Q: The target is an AsnC family protein from Macrococcus, with this sequence: MLMEHTDLEIIRMLKQDSRLTNKEIGEKVHMSGQAVGNRINHLIERGDVSQITIKKGYEDTQYIGVFLNGSFYSQIESLVMEYDEIEEFQKVSARARYILKSHFDKDGLKEFIQLLSKYSRYTVEVVI

The starting design is a 75-residue minibinder: MVELRIVLDSDTKLTITVEYEEDGEIVENTATFIYDPDNAEKALEYILAMLDVKLDEMADAIEAGEELRVRFERN

Computed backbone of the complex, before any changes:
């Protein structure tokens, strides 16, 4: 689907600050607040925008690569679903099967990796 | 044989790797720590926690009498 330049700008502004009012957005893109609201509703109806959300702030971040050496796909997927600390769980091709973005503290990371290592090889990048 | 390798890549980057053989294949698990120098104490907490994980991964091999090699490198 083609998205107009103005639509992309509206989306960028909401991604940066979802509390912006339609009037505030309209002032930036030279539209009335009503017109902005209509465009946002149209974008949602088309499926170009699924939701406007709040991203939680985190102190700790890890990137975990999961490399399968067997048929433990369902066990790994079930394990990942148990942890709210895992923000992203992506199936990838090539060397790693999955990439996780997570926000464990030290004890949580230890617990998770101990369990994960039973089903897979891994790499962990801990950003502190 | 099982090998534990600790590499100080820089003042702000450290890598811990365990390498062992399983079913004729080499298995390698790696944890890399990138930290702000002002957070060195917190970084040490994560390093120690992940070192415990690495030692647990080696436990079966050590109990079976396999040779353990420990290497420390500074780049």
């Amino acid at each position: 689907m083609l998205m107009e330049h103005t639509d992309l700008e509206i989306i960028r502004m909401l991604k940066q600050d979802s509390r912006l009012t339609n009037k505030e957005i309209g002032e930036k893109v030279h539209m009335s607040g009503q017109a902005v609201g209509n465009r946002i509703n149209h974008l949602i109806e088309r499926g170009d925008v699924s939701q406007i959300t709040i991203k939680k702030g985190y102190e700790d971040t890890q990137y975990i690569g999961v490399f399968l050496n067997g048929s433990f796909y369902s066990q790994i997927e079930s394990l990942v679903m148990e942890y709210d600390e895992i923000e992203e769980f992506q199936k990838v091709s090539a060397r790693a099967r999955y990439i996780l973005k997570s926000h464990f503290d030290k004890d949580g990371l230890k617990e998770f990796i101990q369990l994960l290592s039973k089903y897979s090889r891994y790499t962990v990048e801990v950003v502190i | 044989m099982v090998e534990l390798r600790i590499v100080l890549d820089s003042d702000t980057k450290l890598t811990i790797t365990v390498e062992y053989e399983e079913d004729g294949e080499i298995v390698e698990n790696t944890a890399t720590f990138i930290y702000d120098p002002d957070n060195a104490e917190k970084a040490l907490e994560y390093i120690l926690a992940m070192l415990d994980v690495k030692l647990d991964e080696m436990a079966d091999a050590i109990e079976a009498g396999e040779e353990l090699r420990v290497r420390f490198e500074r780049n």

How does it sit on the target?

A: All structures and binding effects here come from a computational model of the interface, not from measurement. The binder's third strand pairs with a target strand, with backbone hydrogen bonds running from binder Thr30, Thr32 and Ile34 to target Tyr122, Val124, Val126 and Ile128. The binder's helix lies against the target helix that carries Lys106, Leu109, Lys110, Ile113 and Gln114. Each candidate alters the working design, meaning the best one so far, and is compared with it.

Q: What does Glu57Thr do? In the binder's helix, Glu57 rests against target Tyr122 and hydrogen-bonds to it.

A: The predicted effect is negative, so the change is dropped. Thr57 makes no lasting contact with the target. It is probably too short to reach the tyrosine, and its branched side chain may also suit the helix poorly.

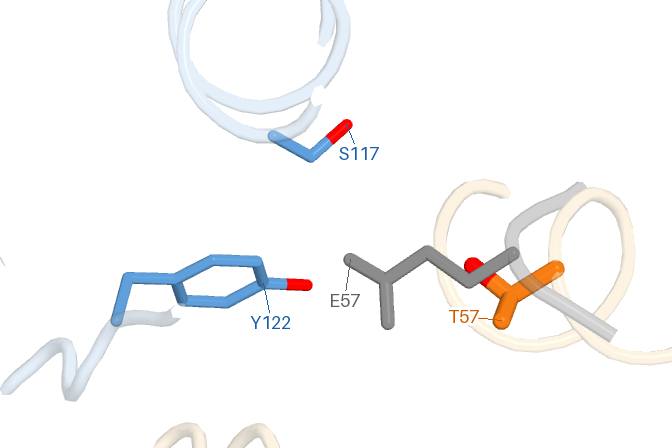
Glu57Thr near target Ser117 and Tyr122, with the old side chain gray, the new one orange and target residues blue. The close-ups each come from a single predicted structure, whose polar contacts are dashed; the text goes by what most predictions agree on, which may be fewer bonds.

Q: And Ala43Phe, at a helix position that only grazes target Ile128?

A: It has a negative predicted effect. Phe43 packs against Ile128, and binder Lys42 gains a hydrogen bond to the backbone of target Glu59. However, Lys42 comes off Ile128, and binder Ile34 loses its backbone bonds to target Val126 and Ile128. The bulky ring may pry the paired strands apart.

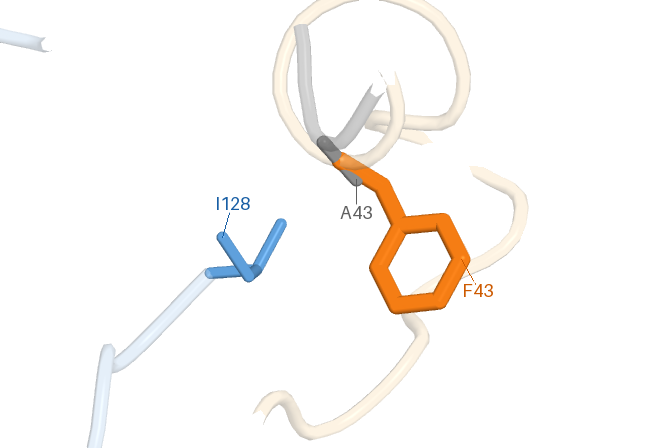
Ala43Phe beside target Ile128.

Q: What about Ala43Met + Glu45Arg? Ala43 brushes target Ile128, while Glu45, also in the helix, leans on target Lys106.

A: The predicted effect is strongly negative. The binder has no reliable placement, so its contacts cannot be read. Methionine might crowd Ile128 and arginine might repel Lys106, but neither can be singled out.

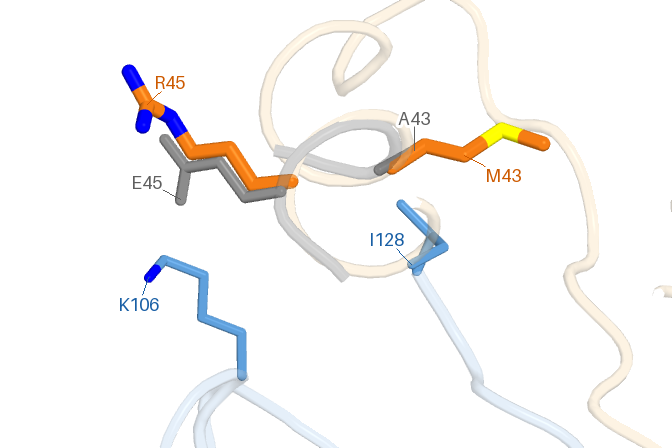
Ala43Met + Glu45Arg with target Lys106 and Ile128.

Q: Tyr35Ile + Val53Phe alters a loop residue lying on target Ile128 and a helix residue nestled among target Lys110, Ile113 and Gln114. How does it fare?

A: This candidate is strongly negative in the prediction, and how it would dock is unclear. Phenylalanine may fit the valine's space poorly, though the loop change could also be responsible.

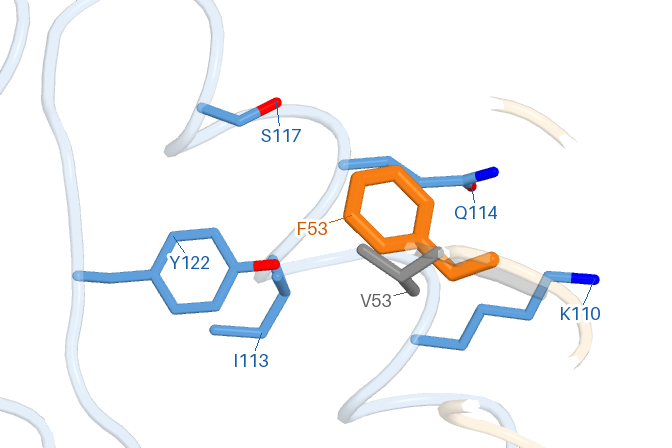
Val53Phe among target Lys110, Ile113, Gln114, Ser117 and Tyr122.

Q: What happens with Ala31Leu + Glu45Val? Ala31, on the pairing strand, scarcely reaches target Val124, and Glu45 contacts target Lys106.

A: A large negative effect is predicted, with no dependable bound arrangement. Leucine could crowd the strand pairing, while valine suits a helix poorly and removes a negative charge near a lysine. Their contributions cannot be separated.

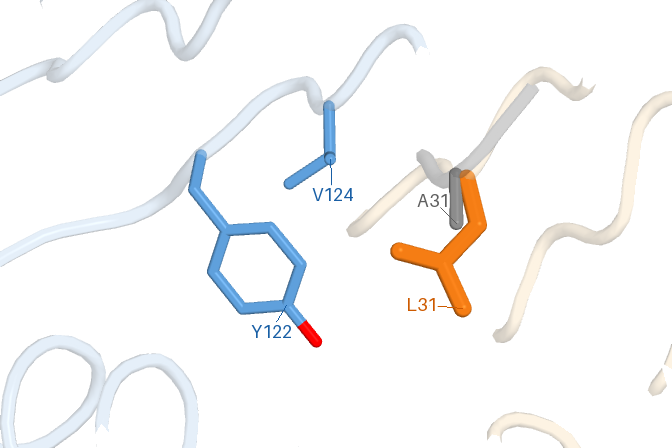
Ala31Leu near target Tyr122 and Val124.

Q: And Asn39Ala + Glu57Arg? Loop residue Asn39 lightly touches target Ile128, and Glu57 bonds to target Tyr122.

A: The pair's predicted effect is strongly negative. The modelled complex is too uncertain to reveal whether the charge reversal or the trimmed loop residue is the cause.

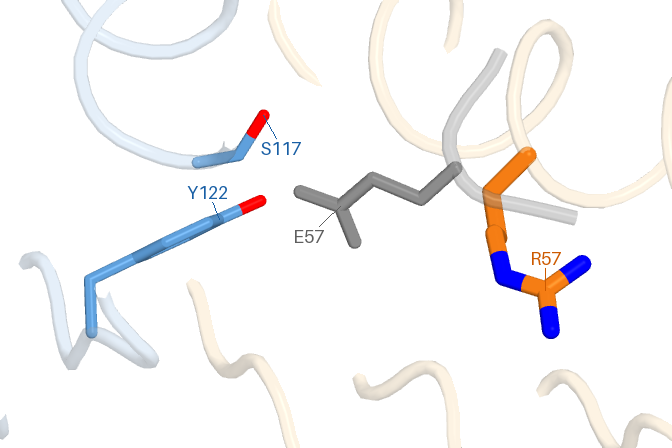
Glu57Arg near target Ser117 and Tyr122.

Q: How about Thr32Tyr + Met50Val? On the strand, Thr32 makes backbone bonds to target Val124 and Val126 and lies against Glu125. In the helix, Met50 covers target Leu109 and Ile113.

A: The prediction is strongly negative, with no trustworthy placement, so the starting sequence remains the working design. Valine may be too short to cover that hydrophobic patch, or tyrosine may disturb the paired strands, but the blame cannot be divided.

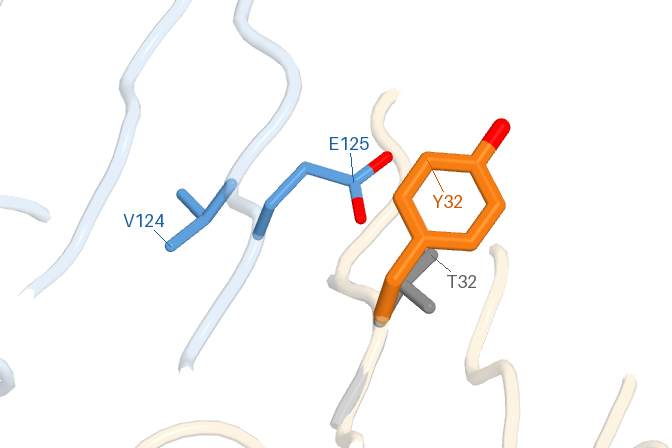
Thr32Tyr, laid onto the earlier design's pose, beside target Val124 and Glu125.

Q: What does Ile34Tyr do? This strand residue holds target Val126 and Ile128 through its backbone.

A: The predicted effect is positive, and this becomes the working design. Tyr34 keeps the backbone bonds, packs against target Glu125 and hydrogen-bonds to it. Binder Thr32 gives up its packing on Glu125, and binder Tyr46 its bond to the backbone of target Lys106. Tyrosine plausibly outweighs those losses by offering the glutamate both a broad ring and a hydroxyl donor.

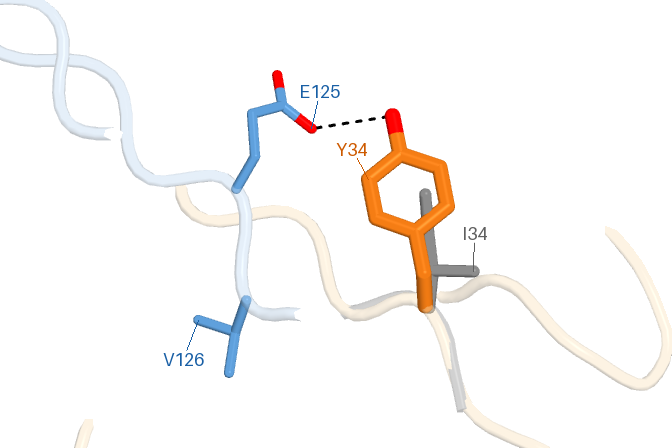
Ile34Tyr with target Glu125 and Val126.

Q: And Ile26Thr, earlier on the same strand, where the isoleucine just skims target Arg121?

A: The predicted effect is neutral, and the change is not kept. Thr26 has no persistent contact with the target. The position probably lies too far out to matter much.

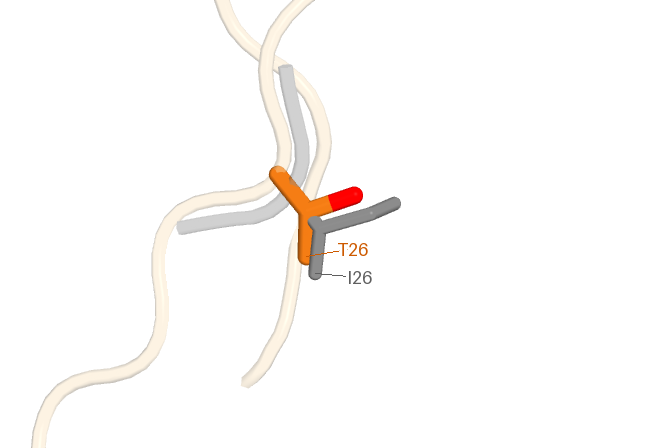
Ile26Thr, with no target residue close enough to be drawn.

Q: What comes of Asp36Pro + Asn39Lys? Both sit in the loop between strand and helix, and in the working design each only brushes target Ile128.

A: Together they have a positive predicted effect, and both join Tyr34 in the working design. Pro36 still hardly meets Ile128, but Lys39 now lies against it. The lysine's long carbon chain may add hydrophobic contact, and proline may stiffen the loop. Neither can take the credit alone.

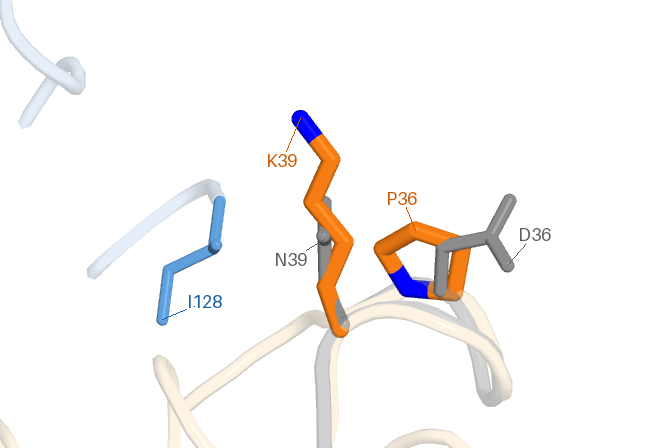
Asp36Pro + Asn39Lys near target Ile128.

Q: What about Lys54Met? From the binder's helix, Lys54 hydrogen-bonds to target Tyr122.

A: The prediction is positive, so Met54 is carried forward. It makes only faint contact with Tyr122, while binder Glu57 gains packing against target Ser117. One possible reason is that the hydrogen bond does not repay the cost of partly burying a charge, a cost that methionine avoids.

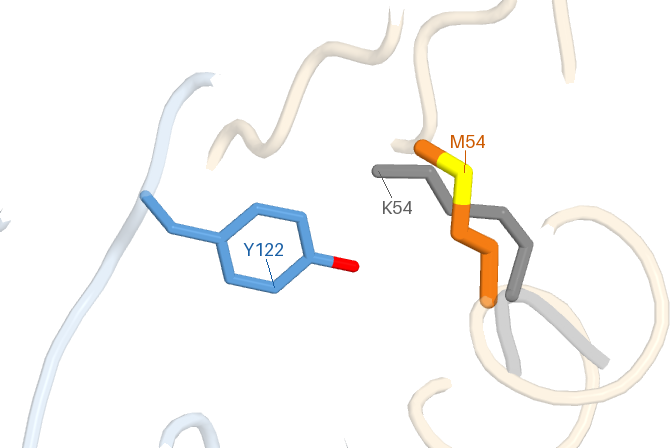
Lys54Met beside target Tyr122.

Q: How does Glu57Phe fare? Glu57 now touches target Ser117 and Tyr122 and hydrogen-bonds to the tyrosine.

A: It comes out about neutral in the prediction, and Glu57 stays. Phe57 settles against no target residue. The contacts do not explain why this loss is tolerated when the threonine's is not, though the surrounding design now differs.

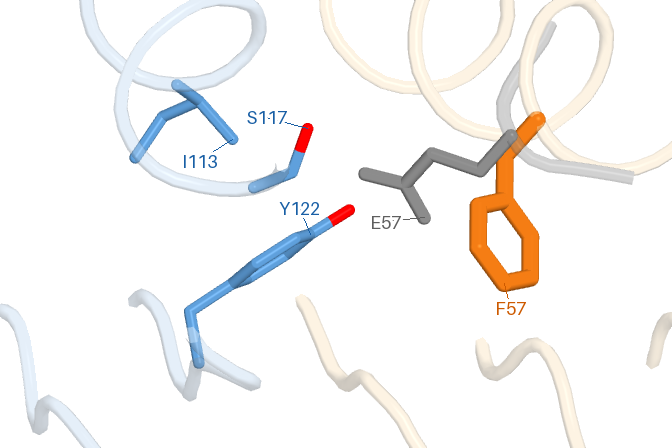
Glu57Phe near target Ile113, Ser117 and Tyr122.

Q: And Tyr35Leu? In the working design, this loop residue only grazes target Ile128.

A: A negative effect is predicted. Leu35 holds no steady contact, and its neighbour Tyr34 loses its packing against target Glu125 and Val127 and its backbone bond to Val126. Binder Thr32 returns to Glu125, and binder Glu25 and Lys39 gain hydrogen bonds to target Asn69 and the Ile128 backbone respectively, but these do not compensate. Tyr35 may help hold the end of the pairing strand in place.

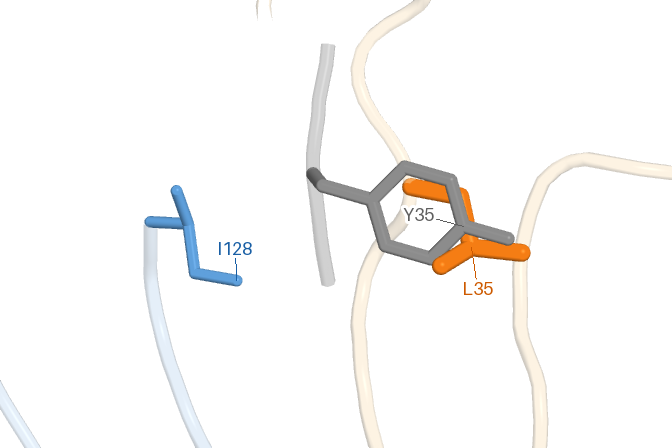
Tyr35Leu near target Ile128.

Q: What does Thr30Gln do? This strand residue pairs through its backbone with target Tyr122 and Val124.

A: Predicted binding is essentially unchanged, so the working design stands. Gln30 makes the same backbone bonds, which likely depend little on which of these side chains is present.

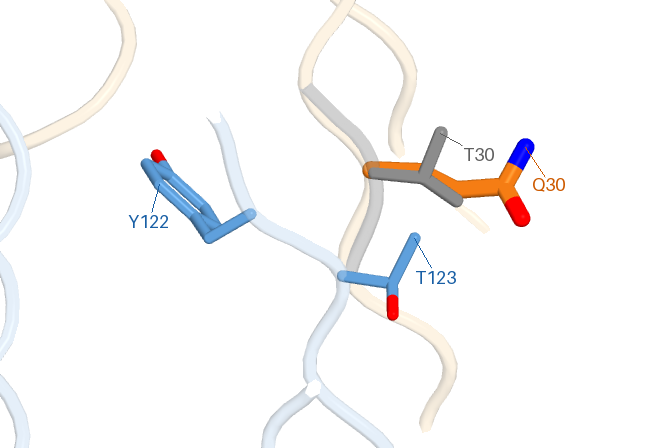
Thr30Gln beside target Tyr122 and Thr123.

Q: What happens with Met50Ile + Val53His, both in the helix? Met50 contacts target Leu109, Ile113 and Tyr122, and Val53 contacts target Lys110, Ile113 and Gln114.

A: The net predicted effect is neutral, and neither change is kept. Ile50 retains only Leu109, and His53 retains Ile113 and Gln114. Binder Ala49 picks up Lys110 and Met54 settles onto Tyr122, while Glu57 leaves target Ser117. Neighbouring residues seem to take over much of the lost packing.

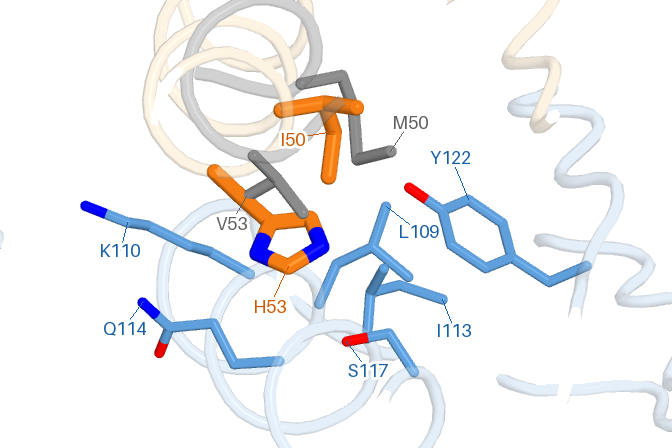
Met50Ile + Val53His among target Leu109, Lys110, Ile113, Gln114, Ser117 and Tyr122.

Q: And Lys39Ser + Tyr46Phe? Loop residue Lys39 lies on target Ile128. Helix residue Tyr46 sits among target Asp60, Asp105, Lys106, Leu109, Val126 and Ile128, hydrogen-bonding to Asp60 and the backbone of Phe104.

A: This candidate is neutral in the prediction and is not adopted. Ser39 scarcely reaches Ile128, and Phe46 loses the hydrogen bonds but keeps all the packing. That suggests the ring matters more than its hydroxyl, although the tyrosine change is not tested alone.

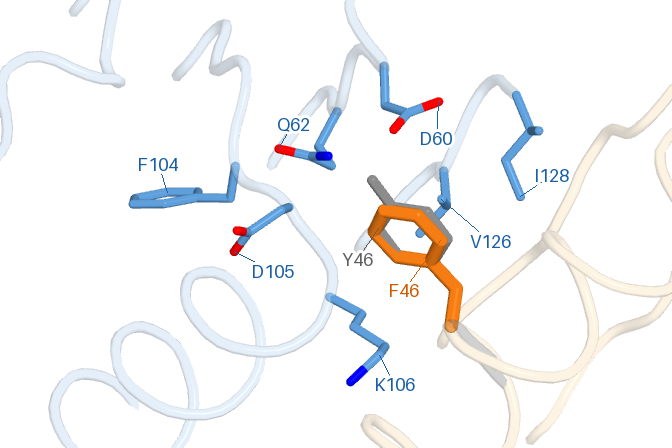
Tyr46Phe among target Asp60, Gln62, Phe104, Asp105, Lys106, Val126 and Ile128.

Q: What about Lys39Arg, at that same loop position against target Ile128?

A: No real difference is predicted, and Lys39 stays. Arg39 also rests on Ile128, while binder Tyr34 loses its contact with target Val127. The two long, positively charged side chains probably serve much the same purpose.

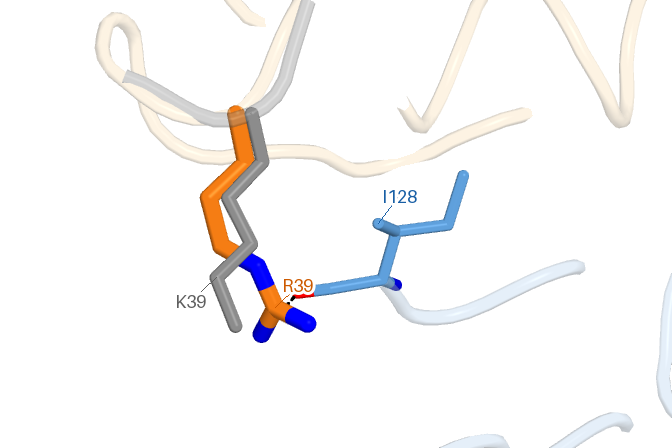
Lys39Arg beside target Ile128.

Q: How does Lys42Leu + Ala43Glu fare? In the helix, Lys42 forms a salt bridge with target Asp60 and leans on Ile128, which Ala43 lightly touches.

A: The predicted effect is strongly negative. Leu42 cannot form the salt bridge and hardly reaches Ile128, while Glu43 presses against that isoleucine. Binder Thr32 regains target Glu125. Losing the charge pair and putting a larger, charged group against a hydrophobic residue could both contribute.

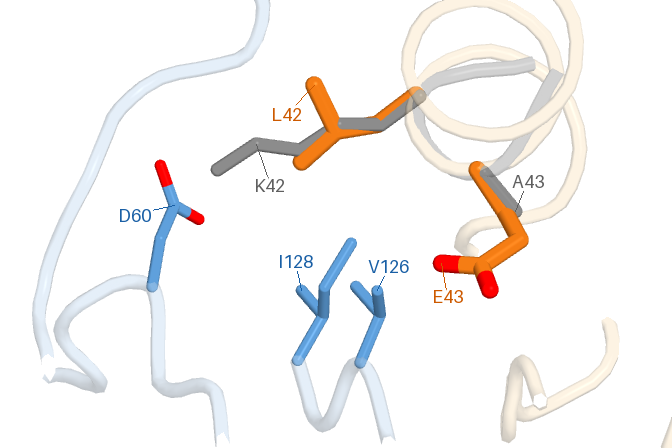
Lys42Leu + Ala43Glu with target Asp60, Val126 and Ile128.

Q: Which design is best overall?

A: It is the one carrying Ile34Tyr + Asp36Pro + Asn39Lys + Lys54Met. Against the start, the predicted effect is strongly positive, and the interface is modelled with confidence. Its sequence is: MVELRIVLDSDTKLTITVEYEEDGEIVENTATFYYPPDKAEKALEYILAMLDVMLDEMADAIEAGEELRVRFERN

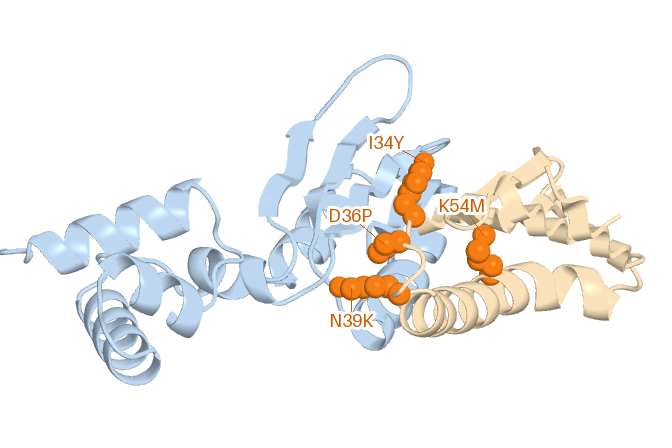
The whole final complex, with the target pale blue, the binder pale orange and the side chains that differ from the start as orange spheres.

Q: What does this target want from a binder?

A: The predictions favor intact backbone pairing from binder positions 30, 32 and 34, with a tyrosine at 34 to engage target Glu125. Along the binder's helix, they favor an aromatic ring at 46, side chains at 50 and 53 that cover target Leu109 and Ile113, and methionine over lysine at 54. The best design also keeps salt bridges from binder Lys42 and Asp52 to target Asp60 and Lys110, and Glu57 against target Tyr122. In the loop, Tyr35 is worth keeping, and Pro36 with Lys39 is favored as a pair.

They disfavor changes that loosen the strand pairing, as well as threonine at 57. Every candidate that enlarges Ala43 or replaces Glu45 also fares worse in the predictions, though among these only Ala43Phe is tested alone.